The binder covers a patch of helix, strand and loop on a Burkholderia phage portal protein, where many acidic side chains lie among a few basic and hydrophobic ones. The binder is an antibody Fv, with heavy (HC) and light (LC) chains each numbered sequentially. Residues without a chain label belong to the target. Every structure and every shift in binding described here comes from prediction, not measurement.

Target sequence: MTALAFILKDDVPEALEERAQRAIVDGVPFVTYPGAPFAGEISERPDAIIEIVYQWPKAAEPRHALGDWLTANGITFTVIH

Starting design: VH: QVQLQESGPGLVKPSETLSLTCTVSGFSVSDTSWHWVRQAPGKGLEWLGVIYPSGSTSYNTPFTSRLTISVDTSKNQFSLKLSSVTAADTAVYYCARLGGSDSNHWGQGTLVTVSS VL: EIVLTQSPDFQSVTPKEKVTITCRASQSVSNYLHWYQQKPDQSPKLLIKHATTLMSGIPSRFSGSGSGTDFTLTINSLEAEDAATYYCQQRSSSPRTFGQGTKLEIK

The two are predicted to dock like this:
């Protein structure tokens, strides 16, 4: 079972958006923000709201790295198990 | 450092098209979503719509047939066109970035009056 | 469409007293609920993001609580400059919607 962390793209600070790197891998768009431990998948909902979706790691070290990065940047996130 | 400024005619005749432009400075218009919100005199805030970096738009239900939001990346601007206006469209119009963190910015608002 | 209903529509309050404004959503918005303050002839100002998080520069007398459908904005010791109209806004789904507003007067 893989948990996911969701953020709204509109909640990402402007400074991170200015320096973000974007890529399409096998038709799936990804974004890498400065200092983030992972790339996130860009997902457009049916209502056009754009989310960034991260795998929420089971292992504590990478999970804390992602959570700490989100918190340090003031980014609200939701984990769905 | 991010600033938004509305511009456009303050007076529009009934049945014509209301056209406004928001000039963005200090941030690229291409990187995030941009919103239009209006407020009729003495009334509450009414969300009109949004344009996303993909070019996709989402409009509030009453406006789906009359509203167009677009972006001009060469001028770092986004725009609103509202067709077939009536007196009910008289309002202060705001352009905005409605994010959470340091990403909540509003223009000063511009009054548009619909009158013969 | 998610309807946000604020209560009360209007309240006259003595300085230093506690004020509570509620916002009820017609369906869950999780924590994607903002609170705005708007003074006459000014643009709205974001006070509280994501139901509970106070924006930088906003006095600590303001606080927000709730999740899902029931939300509260609290002003613990009202100051004269807090006379304004307060709006909740959901950003969970499109269309985005605002509450109808709560006007606070001081006295």
């Amino acid at each position: 079972m893989t948990a996911l962390a969701f953020i709204l793209k509109d909640d990402v600070p402007e400074a991170l958006e200015e320096r973000a790197q974007r890529a399409i891998v096998d038709g799936v768009p990804f974004v890498t923000y400065p200092g983030a431990p992972f790339a996130g998948e860009i997902s457009e909902r049916p209502d056009a709201i754009i989310e960034i979706v991260y795998q929420w790691p089971k292992a504590a070290e990478p999970r804390h790295a992602l959570g700490d990065w989100l918190t340090a940047n003031g980014i609200t996130f939701t984990v769905i198990h | 450092q991010v600033q938004l400024q509305e511009s456009g005619p303050g007076l529009v005749k009934p049945s014509e098209t209301l056209s406004l432009t928001c000039t963005v400075s200090g941030f690229s218009v291409s990187d995030t979503s941009w919103h239009w919100v209006r407020q009729a005199p003495g009334k509450g805030l009414e969300w009109l719509g949004v344009i996303y970096p993909s070019g996709s738009t989402s409009y509030n239900t009453p406006f789906t047939s009359r509203l167009t939001i677009s972006v001009d990346t060469s001028k770092n601007q986004f725009s609103l066109k509202l067709s077939s206006v009536t007196a009910a469209d008289t309002a202060v119009y705001y352009c905005a970035r409605l994010g959470g963190s340091d990403s909540n910015h509003w223009g000063q608002g511009t009054l548009v009056t619909v009158s013969s | 469409e998610i309807v946000l209903t604020q209560s009360p529509d209007f309240q006259s309050v003595t300085p230093k007293e506690k004020v509570t404004i509620t916002c009820r959503a017609s369906q869950s918005v999780s924590n994607y609920l903002h609170w705005y303050q708007q003074k006459p002839d000014q643009s709205p100002k974001l006070l509280i993001k994501h139901a509970t998080t106070l924006m930088s520069g906003i006095p600590s007398r303001f606080s927000g609580s709730g999740s899902g459908t029931d939300f509260t904005l609290t002003i613990n010791s009202l100051e004269a400059e807090d006379a304004a109209t307060y709006y909740c806004q959901q950003r969970s789904s499109s269309p985005r919607t605002f509450g109808q507003g709560t006007k606070l007067e001081i006295k």

Each step makes one or two swaps in the reference, the best design so far.

## Step 1: HC Ser33 and HC Gly100

HC S33Q with HC G100S scores below the starting design, which remains the reference. HC Ser33 originally hydrogen-bonds to Asp10, and the HC Gly100 backbone to Asp11. Larger side chains may crowd these aspartates, but the variant cannot be placed reliably enough to tell.

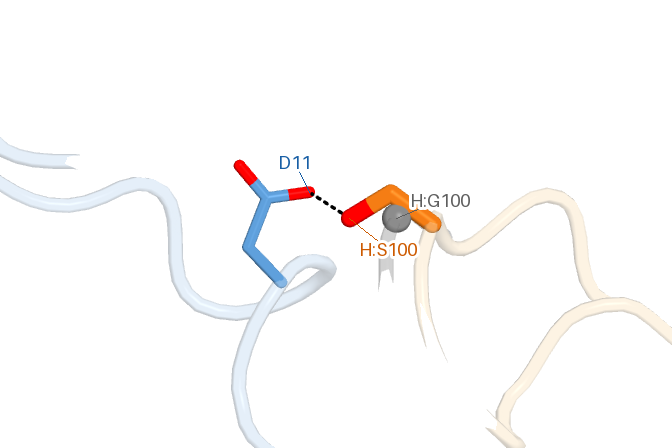
HC G100S near Asp11, with the old residue in gray, the new in orange and the target in blue. These views use one predicted model apiece and draw its polar contacts as dashes; the text counts only contacts that most of the models share.

## Step 2: LC Ser93 and LC Arg96

Pairing LC S93G with LC R96W is computed to be unfavorable. In the reference, LC Ser93 only grazes the target, while LC Arg96 forms a salt bridge with Asp10 and rests against Ile49. The new geometry is uncertain, but tryptophan cannot supply that charge, which may contribute to the loss.

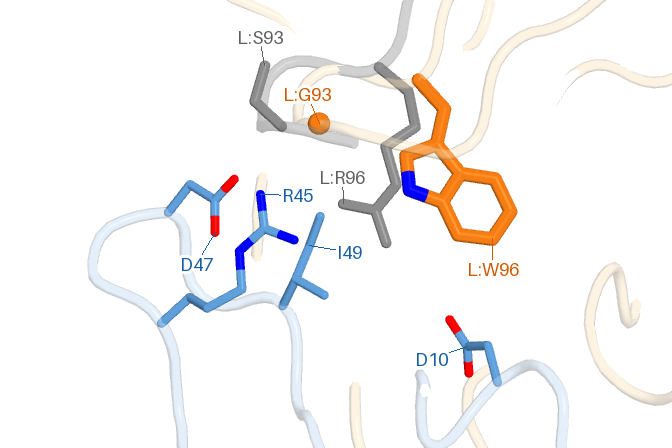
LC R96W and LC S93G with Asp10, Arg45, Asp47 and Ile49.

## Step 3: HC Arg97 and LC Ser93

With HC R97W and LC S93Y, the modelled interface deteriorates. Both original residues touch the target lightly, and no dependable structure emerges for the variant. HC Arg97 lies near Asp10 and Glu14, however, so its charge may help even without close contact.

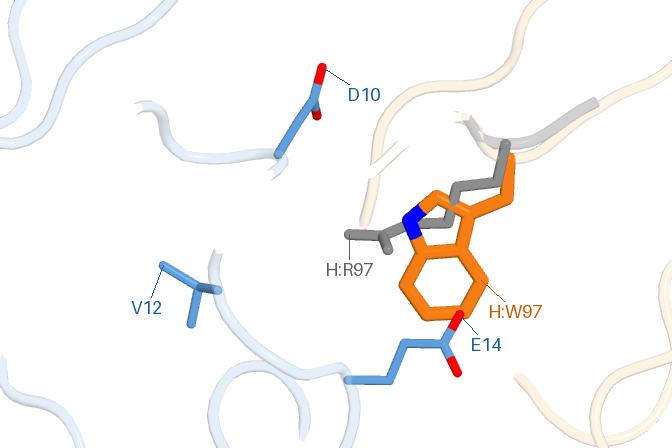
HC R97W laid onto the earlier design's pose, beside Asp10, Val12 and Glu14.

## Step 4: HC Ser54 and HC Arg97

HC S54Y plus HC R97Y scores below the reference. HC Ser54 just reaches Glu44, and where the two tyrosines would sit is unresolved. Removing the arginine's charge is again a plausible cost, though the accompanying swap prevents a clean attribution.

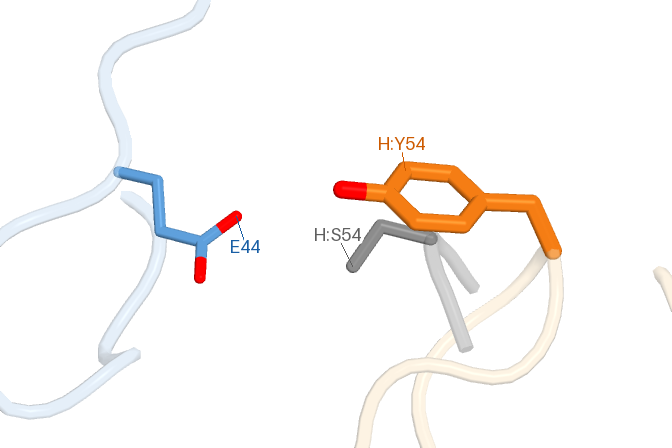
HC S54Y laid onto the earlier design's pose, next to Glu44.

## Step 5: HC Asp31 and HC Thr32

HC D31N and HC T32R, neighbours in CDR-H1, are together computed to be favorable, and both enter the reference. HC Thr32 merely brushes Glu17, whereas the arginine forms salt bridges with Glu14 and Glu18 and hydrogen-bonds to the Glu14 backbone. HC Asn31 keeps the backbone bond to Lys9 and adds contact with Arg22.

Nearby, HC Asp102 engages Pro13 and the Glu14 backbone, while HC His105 releases Glu14. A more positive loop probably suits this acidic helix, although the two swaps cannot be credited separately.

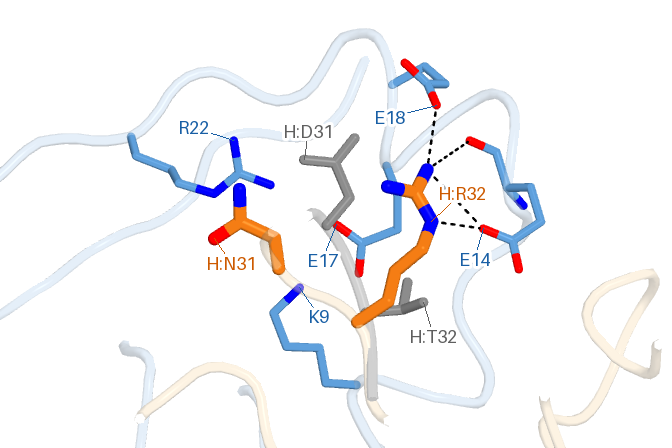
HC D31N and HC T32R with Lys9, Glu14, Glu17, Glu18 and Arg22.

## Step 6: HC Pro53

After HC P53D in CDR-H2, the modelled interface improves, and the swap is kept. Proline simply lies against Lys9; aspartate holds that contact and adds a salt bridge. The new charge pair likely outweighs the lost contact between LC Arg96 and Ile49.

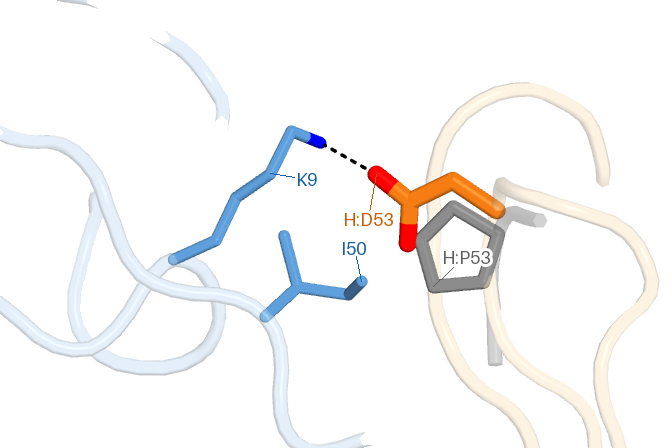
HC P53D beside Lys9 and Ile50.

## Step 7: HC Asp102

HC D102Y in CDR-H3 scores far below the reference. The aspartate fits against Pro13 and Glu14 and hydrogen-bonds to the Glu14 backbone. The tyrosine variant has no trustworthy placement, but a bulky ring seems a poor substitute for a short hydrogen-bond acceptor so near the target's main chain.

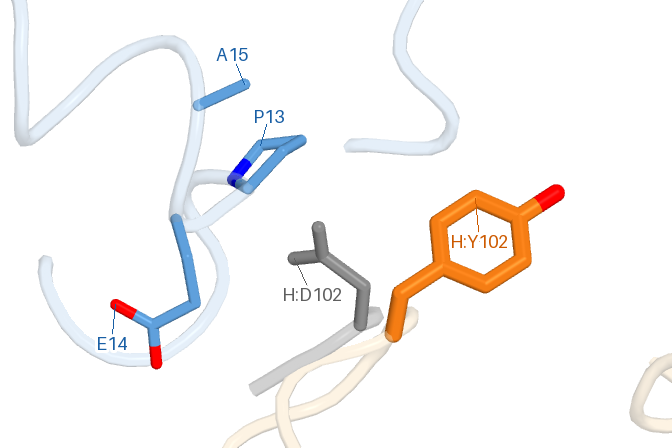
HC D102Y with Pro13, Glu14 and Ala15.

## Step 8: LC His50

The CDR-L2 swap LC H50R is computed to be unfavorable. Histidine hydrogen-bonds to both Asp11 and Thr76, while arginine turns to the Gly74 backbone instead. LC Asn31 and LC Tyr32 pick up Thr76, but HC hydrogen bonds to Glu14, Glu18 and Glu44 disappear. Side-chain fit appears to matter more here than added positive charge.

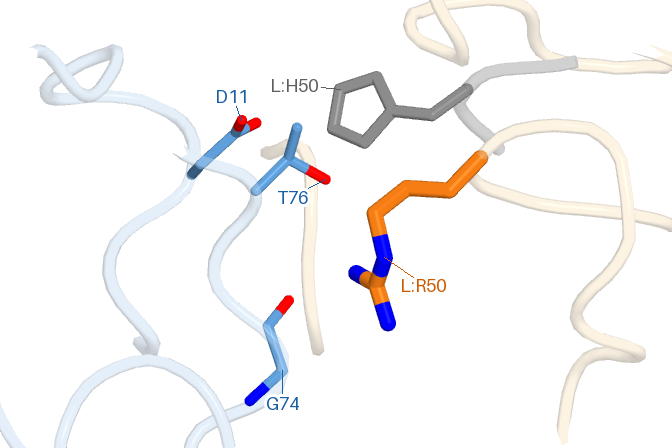
LC H50R with Asp11, Gly74 and Thr76.

## Step 9: HC Ser28

HC S28K scores about level with the reference and is not adopted. Serine and lysine both bond to Glu18 through their own backbone, which may explain the indifference. The added charge finds no salt-bridge partner.

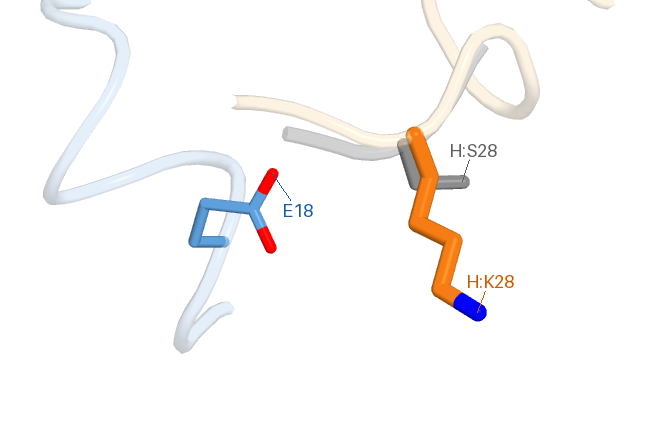
HC S28K next to Glu18.

## Step 10: HC Gly26 and HC Asp102

When HC G26K joins HC D102V, the modelled interface deteriorates. The glycine skims Glu18, and the lysine makes no lasting contact. Valine still touches Pro13 but cannot accept the hydrogen bond from the Glu14 backbone. That loss is a likely cost, consistent with step 7, despite a new salt bridge between HC Asp53 and Arg22.

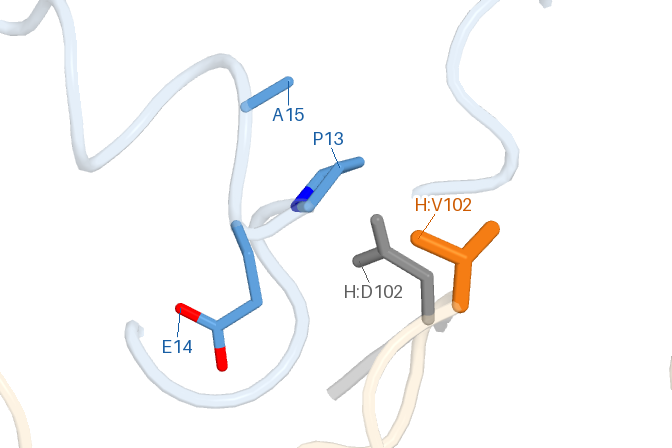
HC D102V with Pro13, Glu14 and Ala15.

## Step 11: HC Ser56 and LC Pro95

HC S56N with LC P95I scores far above the reference, and this variant takes its place. Asparagine hydrogen-bonds to Glu44 as serine does, and neither residue at LC position 95 holds a steady contact with the target.

Elsewhere, HC Arg32 gains contact with Glu17 and LC Ser94 bonds to the Asp47 backbone, while HC Ser54 and HC Gly100 lose bonds to Glu44 and Asp10, respectively. Replacing proline may let CDR-L3 settle differently, but the contacts do not explain so large a gain.

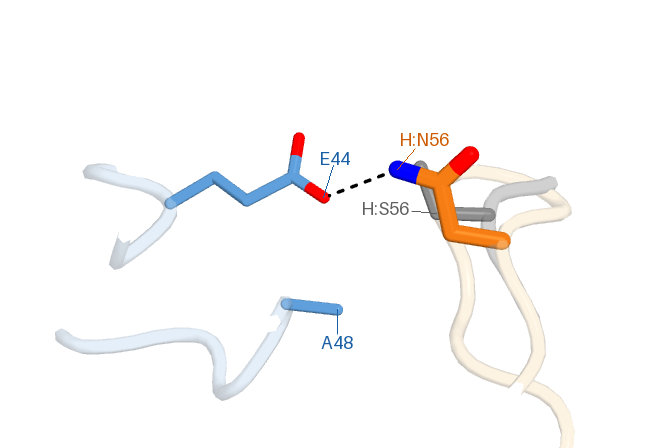
HC S56N beside Glu44 and Ala48.

## Step 12: HC Gly100 and LC Arg91

Combining HC G100L and LC R91K is computed to be strongly unfavorable. The reference holds Asp11 through the glycine's backbone and the arginine's salt bridge. In the variant, both polar interactions move to Asp10, leaving leucine against Asp11. Trading an aspartate's polar partners for a hydrocarbon neighbour is probably costly, and contacts with Ile49 and Thr76 are also lost.

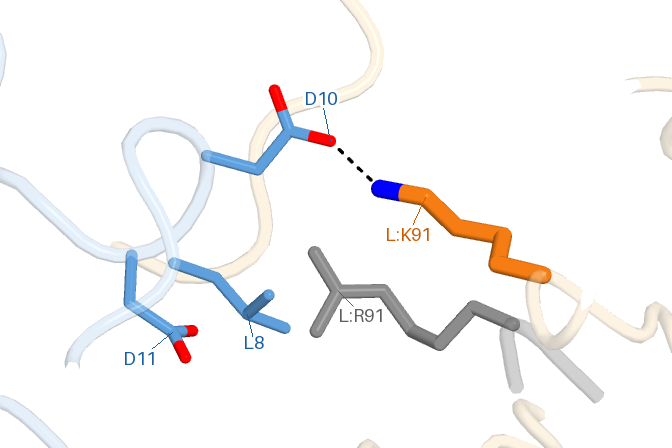
LC R91K with Leu8, Asp10 and Asp11.

## Step 13: HC Tyr52 and HC Ser103

The variant carrying HC Y52V and HC S103H scores below the reference. Tyrosine spans Ala48, Ile49 and Ile50, but the smaller valine misses Ile49. Serine hydrogen-bonds to Glu14 and the Val12 backbone, whereas histidine finds no stable partner, and adjacent HC Asp102 also loses its hold. Either site could account for the decline.

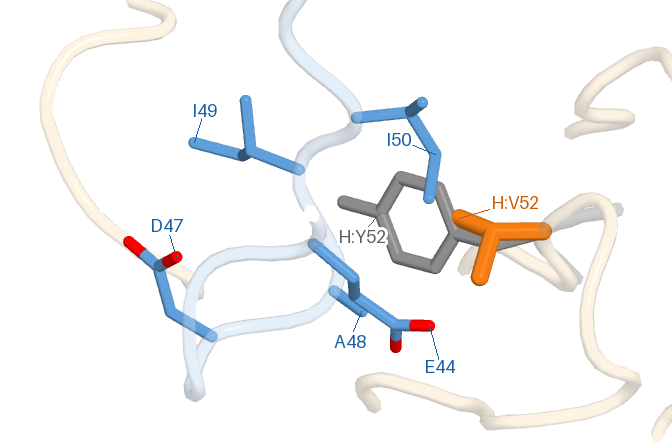
HC Y52V with Glu44, Asp47, Ala48, Ile49 and Ile50.

## Step 14: HC Gly100 and HC Ser103

With HC G100R and HC S103Y, the modelled interface deteriorates sharply. In place of glycine's backbone bond to Asp11, arginine bonds to the main chain of Asp10, Asp11, Asn73 and Gly74. Tyrosine, however, gives up the serine's bonds to Val12 and Glu14, and CDR-H1 loses hydrogen bonds to Glu14 and Glu18. The new contacts apparently cannot offset a loosened grip on the helix.

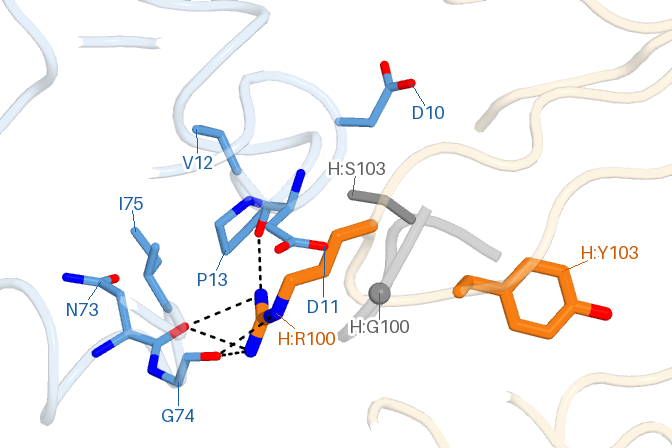
HC G100R and HC S103Y with Asp10 through Pro13 and Asn73 through Ile75.

## Step 15: HC Arg32 and HC Gly100

HC R32H together with HC G100S scores far below the reference. The variant's contacts cannot be assigned with confidence. Histidine, shorter and mostly neutral, is unlikely to reproduce the arginine's salt bridges to Glu14 and Glu18, and serine may disturb the glycine's backbone bond to Asp11.

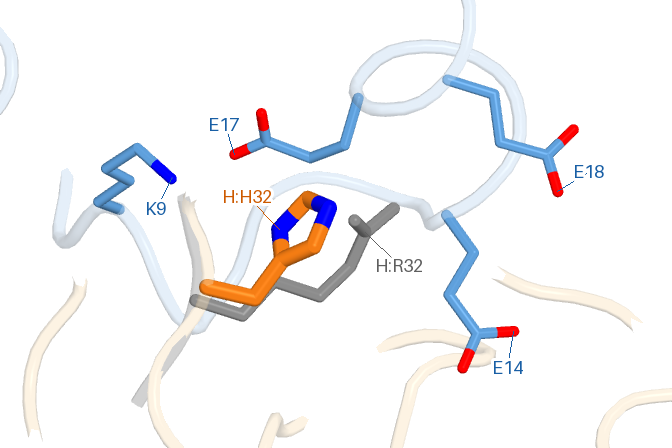
HC R32H with Lys9, Glu14, Glu17 and Glu18.

## Step 16: HC Tyr52

On its own, HC Y52Q is computed to be highly unfavorable. Glutamine touches Ala48 and hydrogen-bonds to its backbone, but abandons the ring's contacts with Ile49 and Ile50. LC Ser94 also leaves Ile49. This strand seems to reward nonpolar coverage more than an extra hydrogen bond.

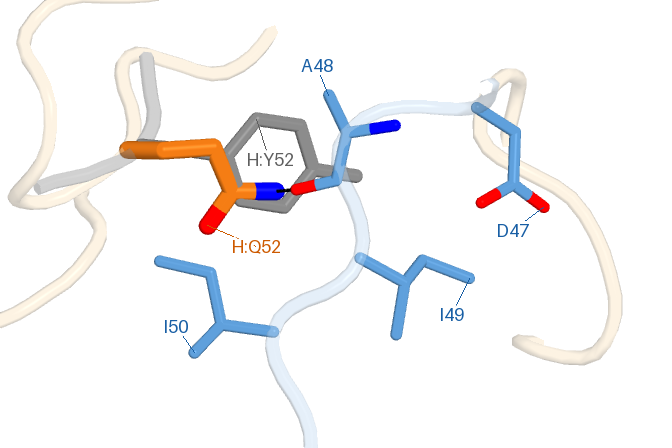
HC Y52Q with Asp47, Ala48, Ile49 and Ile50.

## What the target wants

The best design comes from step 11. It carries HC D31N, T32R, P53D and S56N with LC P95I, and its predicted binding is far better than that of the start.

Final design: VH: QVQLQESGPGLVKPSETLSLTCTVSGFSVSNRSWHWVRQAPGKGLEWLGVIYDSGNTSYNTPFTSRLTISVDTSKNQFSLKLSSVTAADTAVYYCARLGGSDSNHWGQGTLVTVSS VL: EIVLTQSPDFQSVTPKEKVTITCRASQSVSNYLHWYQQKPDQSPKLLIKHATTLMSGIPSRFSGSGSGTDFTLTINSLEAEDAATYYCQQRSSSIRTFGQGTKLEIK

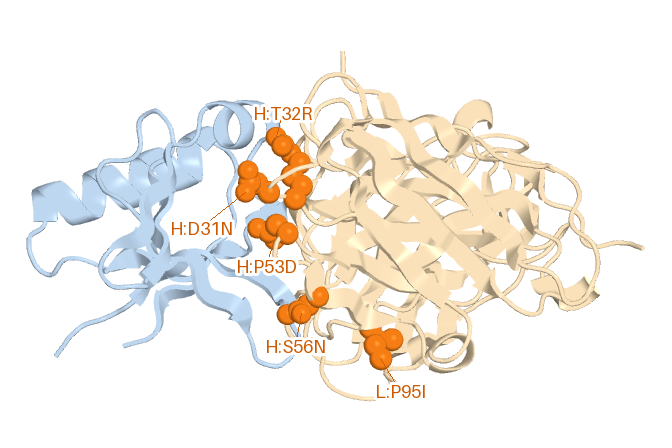
The whole final complex, with the target in pale blue, the binder in pale orange and side chains that differ from the start as orange spheres.

The predictions favor charges placed directly against their partners: arginine at HC 32 for Glu14 and Glu18, at HC 97 for Asp10 and Glu14, and at LC 91 for Asp11, with aspartate at HC 53 for Lys9. They also favor an aromatic ring at HC 52 across Ala48 to Ile50, and compact hydrogen-bonding residues such as HC Asp102, HC Ser103 and LC His50. Single swaps support the choices at HC 52, 53 and 102 and LC 50. The rest depend on paired swaps, as does the case for keeping HC Asn31, HC Asn56 and LC Ile95.

The same predictions discourage bulky side chains at HC 102 and 103, a flexible polar residue at HC 52, and replacement of HC Gly100, although that glycine is never changed alone. Acidic as this surface is, extra positive charge brings no computed benefit in the variants where it makes no salt bridge.